Side chains at the interface of a nanobody and a dioxygenase ferredoxin

The target, the ferredoxin subunit of 3-phenylpropionate/trans-cinnamate dioxygenase: MTAEDHPTEAPTDDEDNSGWVRIDEARTLDDESAIHLDIGRHEICLIRSLGRIHAIRDECTHGQVLLSEGDVESGYVECWLHGSRFDLDTGVPTGPPATEPVAVYPVRMTDDEIEVRLPTSDD

The starting nanobody: QLQLVESGGGLVQAGGSMRLSCAASGSIIGYAMGWHRQAPGKQRELVAAIAVRSTYYDDSVKGRFTISRDNTKNTVYLQMNSLKVEDTAVYYCARIVHRFGRLRLYWGQGTQVTVSS

Predicted structure:
């Protein structure tokens, strides 16, 4: 039997599971839809688009309203206030009026569970 | 066809208060709603807006105006306190609709607010 010489797991400090939060709401989220989640201090926009789950900060960088209240279309979310549109993979606005990206959080799927990695910093 | 009817405007002295109402002929559930105003000689400007959770206020009215909604009555309100002469305008209710990169605004007919010194 060959010993496993490539870990299927990352180094064992707390970082591998640090900041990962299970998101049960992802199971029932419709495609091309978004919902708002409050997780600790984090305001999260959870989005399914093109079958993929995305997690971003739920605040438009232009108008400070919730992106989860906007429209989702094929890999983008659009703010309802002034129409800023953000790429769901990068958080980068595709044009004005927004000029700053929104935070994008890693998403992973493990045994039918969807988890999002949120910052664990003190801020 | 959606109809929005504003009411509650009129004449008020500076420092006073007034509450505007906007009755919608259909459901407003799930839509962002807004109050805009147009002063003489100026373009119409957004004053306040409300969606499911978030609200927006123009800097000129923060702390003085409060937008609210009653979805069971299909009505949106604007409570205006500490009114100033520069708040004089026609106030319009709007339903705000996004459609694939385009904002559409469905307007009411407006209600006049006149603030006298």
């Amino acid at each position: 039997m060959t010993a496993e010489d490539h870990p299927t797991e990352a180094p064992t400090d707390d970082e591998d599971n640090s900041g990962w939060v299970r998101i049960d709401e992802a199971r029932t989220l419709d495609d091309e839809s978004a919902i708002h989640l409050d997780i600790g201090r984090h305001e999260i926009c959870l989005i399914r688009s093109l079958g993929r789950i995305h997690a971003i900060r739920d605040e438009c960088t232009h108008g400070q309203v919730l992106l989860s209240e906007g429209d989702v279309e094929s890999g983008y979310v659009e703010c309802w206030l002034h129409g800023s549109r953000f790429d769901l993979d990068t958080g980068v606005p595709t044009g004005p009026p927004a000029t700053e990206p929104v935070a994008v959080y890693p998403v992973r799927m493990t045994d039918d569970e969807i988890e999002v990695r949120l910052p664990t910093s003190d801020d | 066809q959606l109809q929005l009817v504003e009411s509650g405007g009129g004449l008020v002295q500076a420092g006073g208060s007034m509450r505007l109402s906007c009755a919608a002929s259909g459901s407003i559930i799930g839509y962002a709603m807004g109050w805009h105003r147009q002063a003489p000689g100026k373009q119409r400007e957004l004053v306040a807006a409300i969606a499911v959770r978030s609200t927006y206020y123009d800097d000129s009215v923060k702390g003085r105006f409060t937008i609210s909604r009653d979805n069971t009555k299909n009505t949106v309100y604007l409570q205006m306190n500490s009114l100033k002469v520069e708040d004089t305008a026609v106030y319009y209710c709007a339903r705000i609709v996004h459609r694939f990169g385009r904002l559409r605004l469905y307007w009411g007919q407006g209600t006049q607010v006149t603030v006298s010194s």

The site combined acidic target residues (Glu69, Asp71, Glu73 and Glu78) with hydrophobic loop residues (Val65, Leu66, Trp80 and Leu81). The nanobody's CDR2 loop gathered around target Glu69, its CDR3 loop reached target Glu73 and Glu78, and both touched target Trp80.

All structures and binding effects here were predicted by computer, not measured in experiments. Numbering is sequential along each chain and follows no antibody scheme, and residues are the nanobody's unless marked as the target's. Each mutant was made from, and compared with, the best design so far, called the parent.

Ser54Met was expected to weaken the complex. In CDR2, Ser54 had rested against target Val65 and Leu66 and hydrogen-bonded to target Glu69 through both backbone and side chain. The mutant could not be placed reliably on the target, perhaps because methionine is longer and has no hydroxyl.

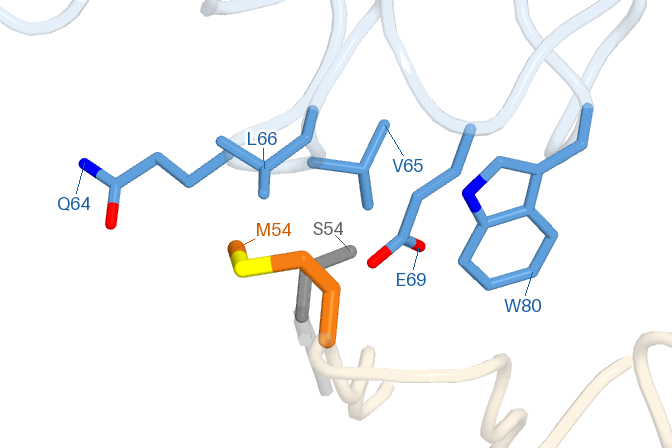
Ser54Met, with the old side chain in gray, the new one in orange and target residues, including Val65, Leu66 and Glu69, in blue. Throughout, dashed lines are the polar contacts of just the one model drawn; the discussion ignores those that don't recur across predictions.

With Tyr56Leu + Arg102His, predicted binding went down. Tyr56 in CDR2 had leaned on target Leu81, while Arg102 in CDR3 had no lasting contact. No dependable binding mode emerged, and this mutant alone could not separate the two effects.

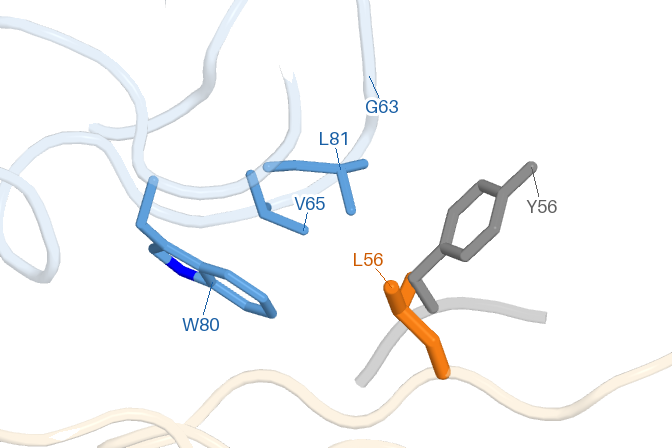
Tyr56Leu with target Gly63, Val65, Trp80 and Leu81.

Computed binding after Ser54Ile + Tyr56Val was worse than the parent's. These branched hydrocarbon side chains replaced both the hydroxyl that bonded to target Glu69 and the ring that met target Leu81. Either loss could have mattered, and the mutant's position on the target was uncertain.

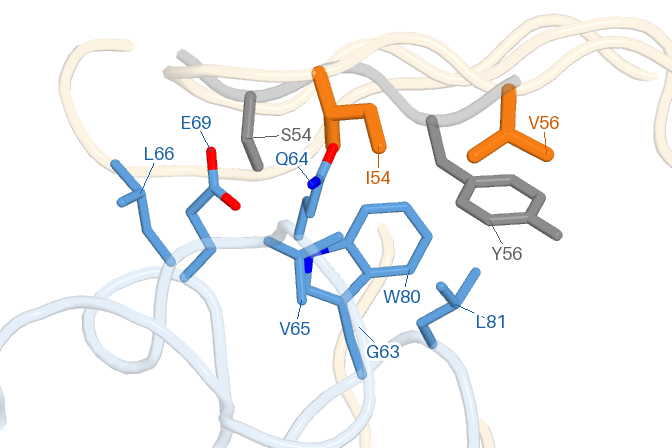
Ser54Ile + Tyr56Val with target Val65, Leu66, Glu69 and Leu81.

Ile96Leu was expected to leave the complex about as stable as before. Ile96 in CDR3 had only grazed target Trp80, and leucine made no consistent contact. Exchanging two similar side chains apparently put little at stake, and the parent was kept.

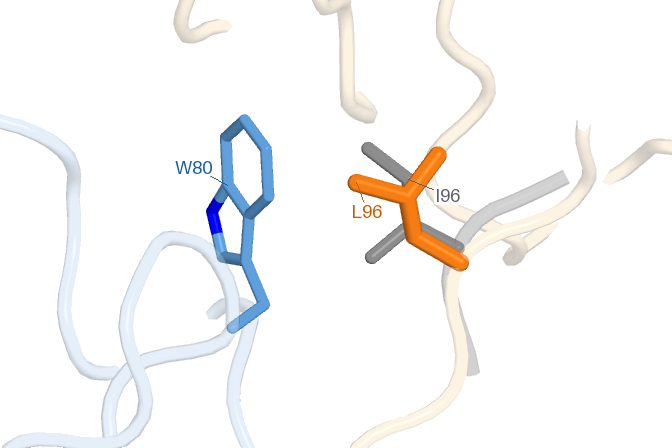
Ile96Leu with target Trp80.

With Tyr56Leu alone, predicted binding fell, and the complex could not be modelled with confidence. This mutation was therefore harmful even without Arg102His. Leucine is hydrophobic too, so the contact with target Leu81 probably depended on the reach or flat face of tyrosine.

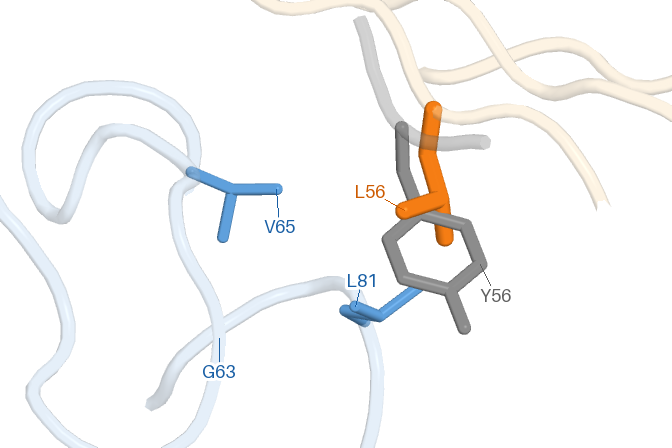
Tyr56Leu with target Gly63, Val65 and Leu81.

Modelled binding after Arg102Asp was far better than the parent's. Arginine had made no stable contact, and aspartate merely brushed target Glu78. The larger change was at nearby His98, which gave up a hydrogen bond to the backbone of target Leu81, settled against target Asp71 and Glu78, and hydrogen-bonded to the latter. Charge alone would argue against adding an acid beside this acidic strand, so the benefit may have been indirect, through the way CDR3 sat. The mutant became the parent.

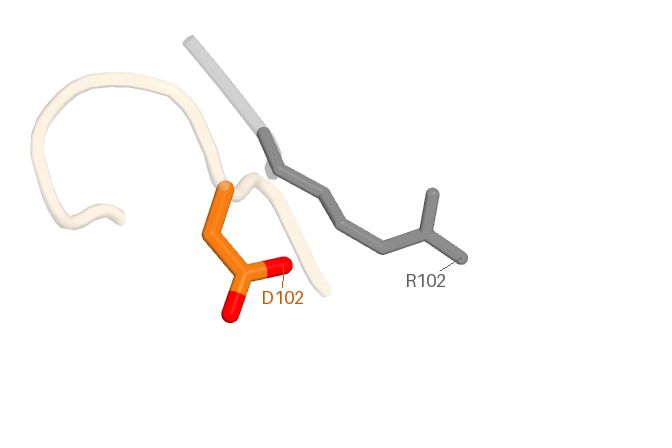
Arg102Asp, with no target residue near enough to be drawn.

Ala51Asn was expected to strengthen the complex, and it was carried forward. This CDR2 position touched target Glu69 and Trp80 both before and after. Asparagine may have filled the space more fully, with a compact polar amide that suited the neighboring carboxylate.

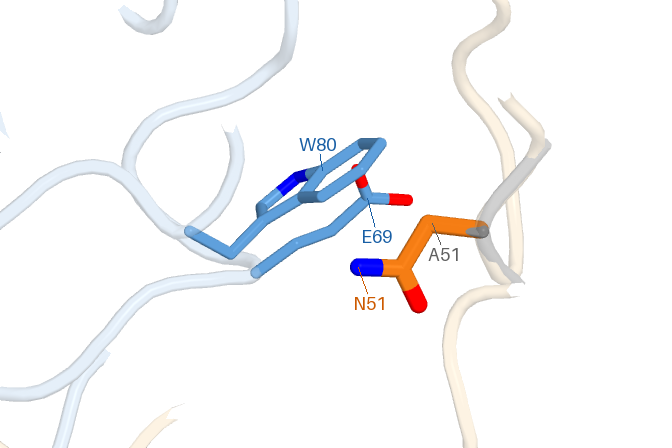
Ala51Asn with target Glu69 and Trp80.

With Tyr31Leu + Arg53Lys, predicted binding went up. Position 31 in CDR1 had no regular partner in either form. In CDR2, Lys53 retained arginine's contact with target Leu66 and its backbone hydrogen bond to target Glu69, but no longer reached target His36. The contacts did not explain the gain, and neither mutation could be credited alone. Both entered the parent.

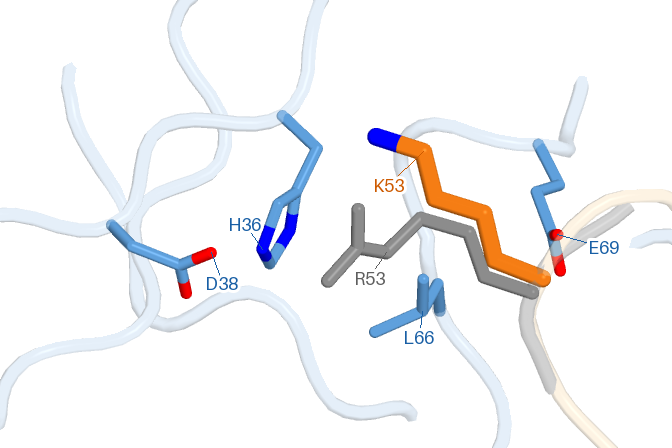
Arg53Lys with target His36, Asp38, Leu66 and Glu69.

Computed binding after Phe100Asn was far worse than the parent's. By now this CDR3 ring lay across target Asp71, Glu73, Tyr76, Glu78 and Arg85, whereas asparagine only skimmed the first two. His98 also lost a hydrogen bond to target Asp71, and Tyr56 and Leu103 parted from target Gly63 and His82, respectively. Even charged side chains have carbon segments that a broad ring can cover, which probably explained why phenylalanine suited such a polar patch.

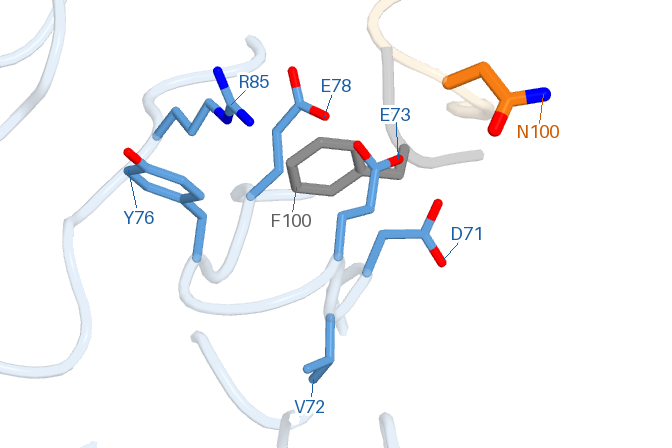
Phe100Asn with target Asp71, Glu73, Tyr76, Glu78 and Arg85.

Ala49Glu + Val52Ala was expected to weaken the complex greatly, and no trustworthy arrangement was found. In CDR2, Ala49 had sat against target Trp80, and the backbone of Val52 had bonded to target Glu69. A carboxylate beside the tryptophan could have been costly, as could trimming the valine, but the effects were not separated.

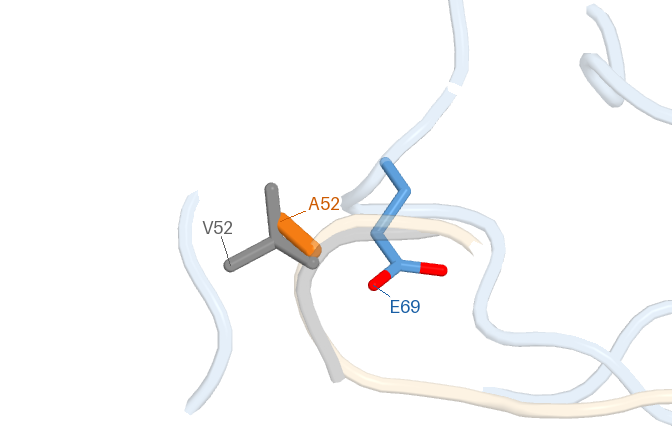
Val52Ala with target Glu69, the mutant laid onto the parent's pose.

With His98Arg, predicted binding dropped. Histidine had touched target Trp80 and hydrogen-bonded to target Asp71. Arginine left that aspartate, lay along target Glu78, Trp80, His82 and Gly83, and bonded to the backbone of target Trp80 and Leu81. Phe100 gained contacts, while Leu46, Tyr56 and Ile96 lost packing. The new interactions seemingly did not repay those they displaced.

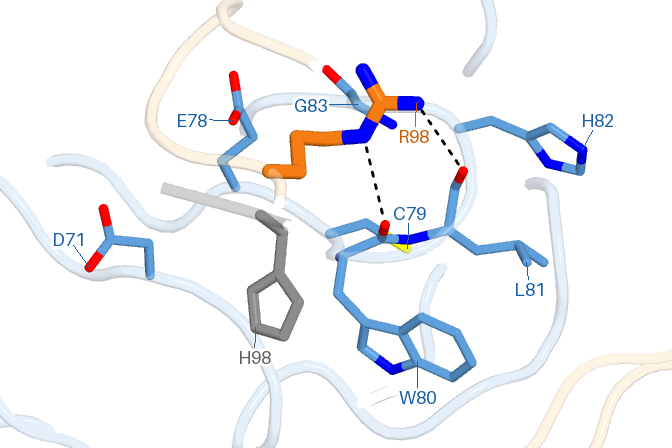
His98Arg with target Asp71, Glu78, Trp80, Leu81 and His82.

Modelled binding after Ala49Phe + Arg99Asn was poorer than the parent's. Phe49 reached target Leu81 as well as Trp80, while position 99 in CDR3 stayed in faint contact with target Asp71 and Glu78. Tyr56 and Tyr57 newly met target Gln64, and Ile96 met target Leu81. These additions did not account for the decline, which might have reflected crowding at 49 or the loss of positive charge at 99.

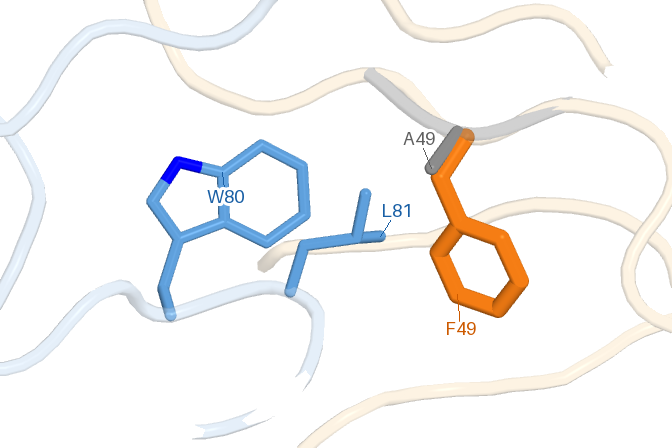
Ala49Phe with target Trp80 and Leu81.

Asn51Leu was expected to weaken the complex severely. Leucine still touched target Glu69 and Trp80, but its neighbors shifted: Lys53 left target Leu66, Ile96 left target Trp80, and Tyr56 traded target Gly63 for Gln64. New backbone hydrogen bonds from Tyr57 and Phe100 did not compensate. Since leucine and asparagine have similar shapes, polarity probably mattered beside the glutamate.

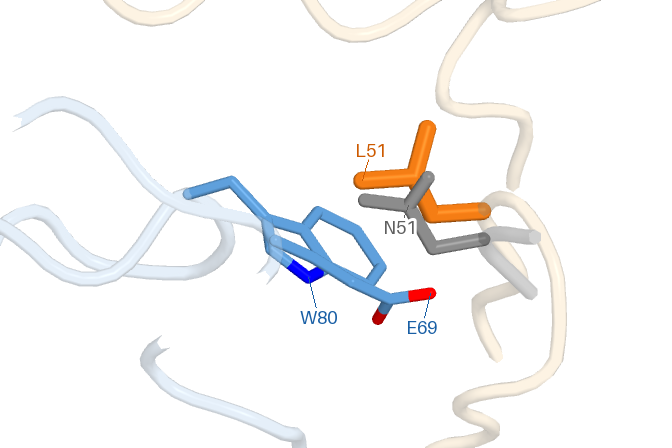
Asn51Leu with target Glu69 and Trp80.

With Val52Lys, predicted binding declined. The backbone hydrogen bond to target Glu69 survived, so the contacts offered no explanation. Valine's branched side chain may have supported the shape of CDR2 better than a flexible lysine did.

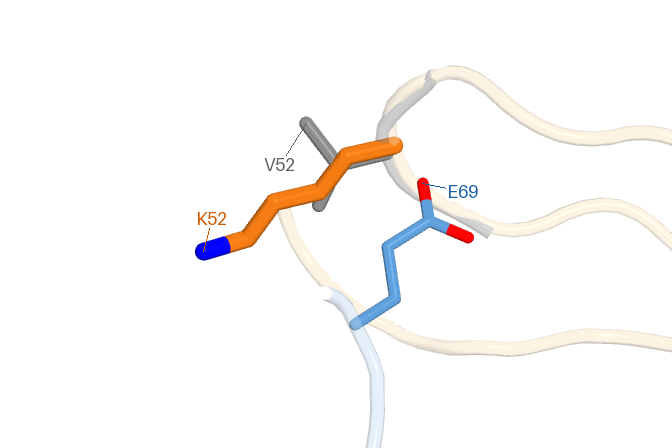
Val52Lys with target Glu69.

Computed binding after Asn51Arg was far below the parent's. Arginine stayed against target Trp80 and bonded to the backbone of target Glu69, but Val52 exchanged its own backbone hydrogen bond to that glutamate for simple packing. Leu46 and Tyr56 lost contacts, while His98 picked up target His82 and Gly83. Despite its complementary charge, arginine was probably too long for this spot.

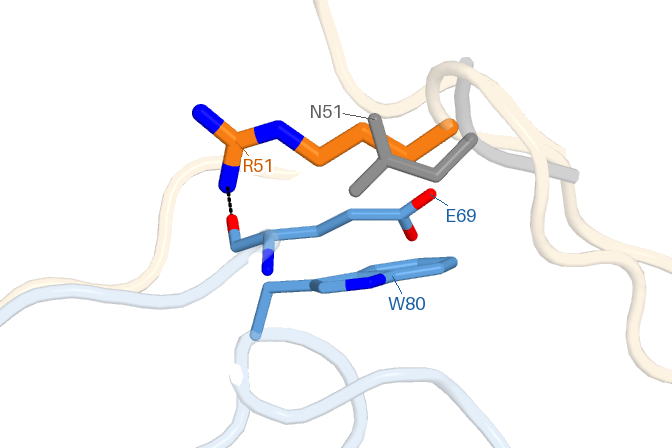
Asn51Arg with target Glu69 and Trp80.

Leu103Phe was expected to loosen the complex. This CDR3 leucine had rested on target His82. Phenylalanine met target Leu81 instead, and Ile96 lost touch with target Trp80, suggesting that the larger ring disturbed the fit around this target loop.

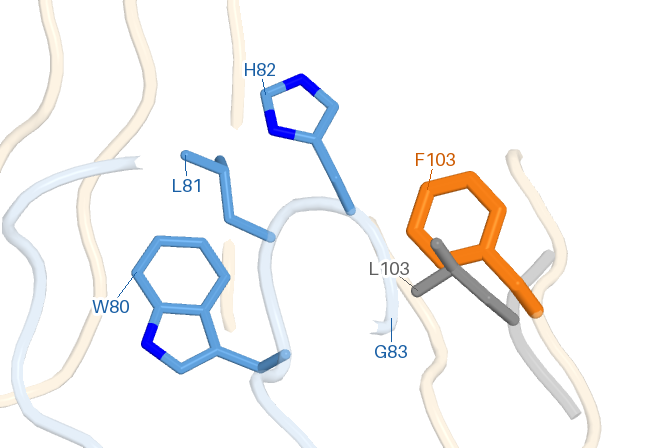
Leu103Phe with target Trp80, Leu81, His82 and Gly83.

With Val52Pro, predicted binding went down. The backbone hydrogen bond to target Glu69 gave way to a glancing contact. Proline has no backbone amide hydrogen to donate and restricts how a loop can bend, either of which could explain the loss.

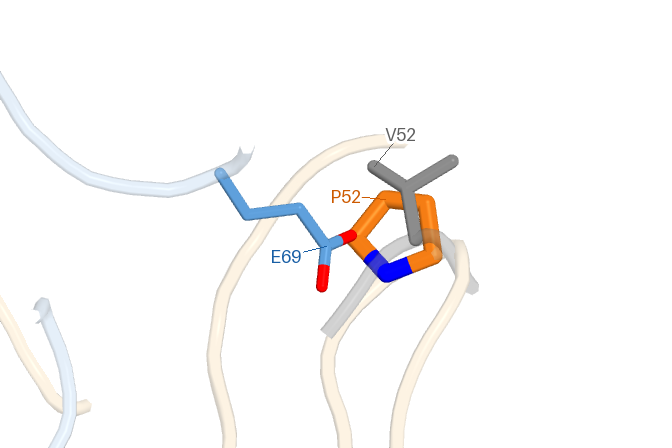
Val52Pro with target Glu69.

Modelled binding after His98Trp was much worse than the parent's. Tryptophan lay against target Trp80, His82 and Gly83 but made no hydrogen bond to target Asp71. Ile96 and Leu103 lost their packing, although Phe100 gained a backbone bond to target Glu78. As with arginine, a larger side chain seemed unable to take over histidine's role.

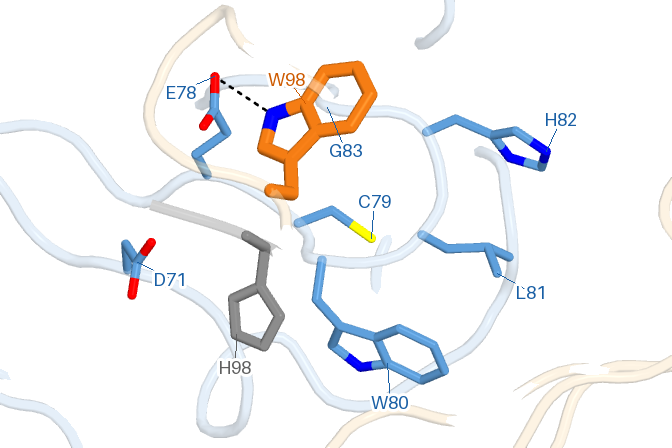
His98Trp with target Asp71, Trp80, His82 and Gly83.

The best design overall carried Tyr31Leu + Ala51Asn + Arg53Lys + Arg102Asp. It was predicted to bind far better than the starting nanobody, and its interface was modelled with confidence.

Its sequence: QLQLVESGGGLVQAGGSMRLSCAASGSIIGLAMGWHRQAPGKQRELVAAINVKSTYYDDSVKGRFTISRDNTKNTVYLQMNSLKVEDTAVYYCARIVHRFGDLRLYWGQGTQVTVSS

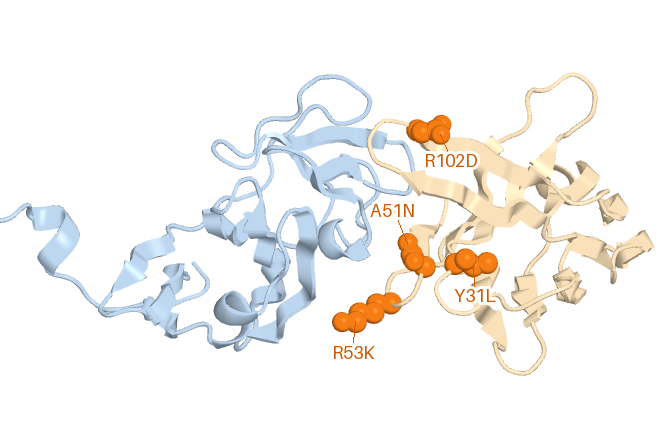
The whole final complex, with the target in pale blue, the nanobody in pale orange and the side chains that differ from the start as orange spheres.

Against this target, the predictions favored a CDR2 that held target Glu69 through backbone hydrogen bonds from positions 52 to 54. They preferred a compact, polar asparagine at 51, valine at 52, the small hydroxyl-bearing serine at 54 and a tyrosine ring at 56 against target Leu81. Alanine at 49, beside target Trp80, was supported only by paired mutations, as were leucine at 31 and lysine at 53.

In CDR3, they favored histidine at 98 to bond with target Asp71, phenylalanine at 100 to cover the target's strands, aspartate over arginine at 102, and leucine at 103 against target His82. They argued against extra bulk at 51, 98 or 103, hydrophobic replacements at 51 or 54, proline at 52, and removing the rings at 56 or 100. Acidic as the site was, adding a positive side chain at 51, 52 or 98 lowered predicted binding each time, so local fit appeared to matter more than opposite charge.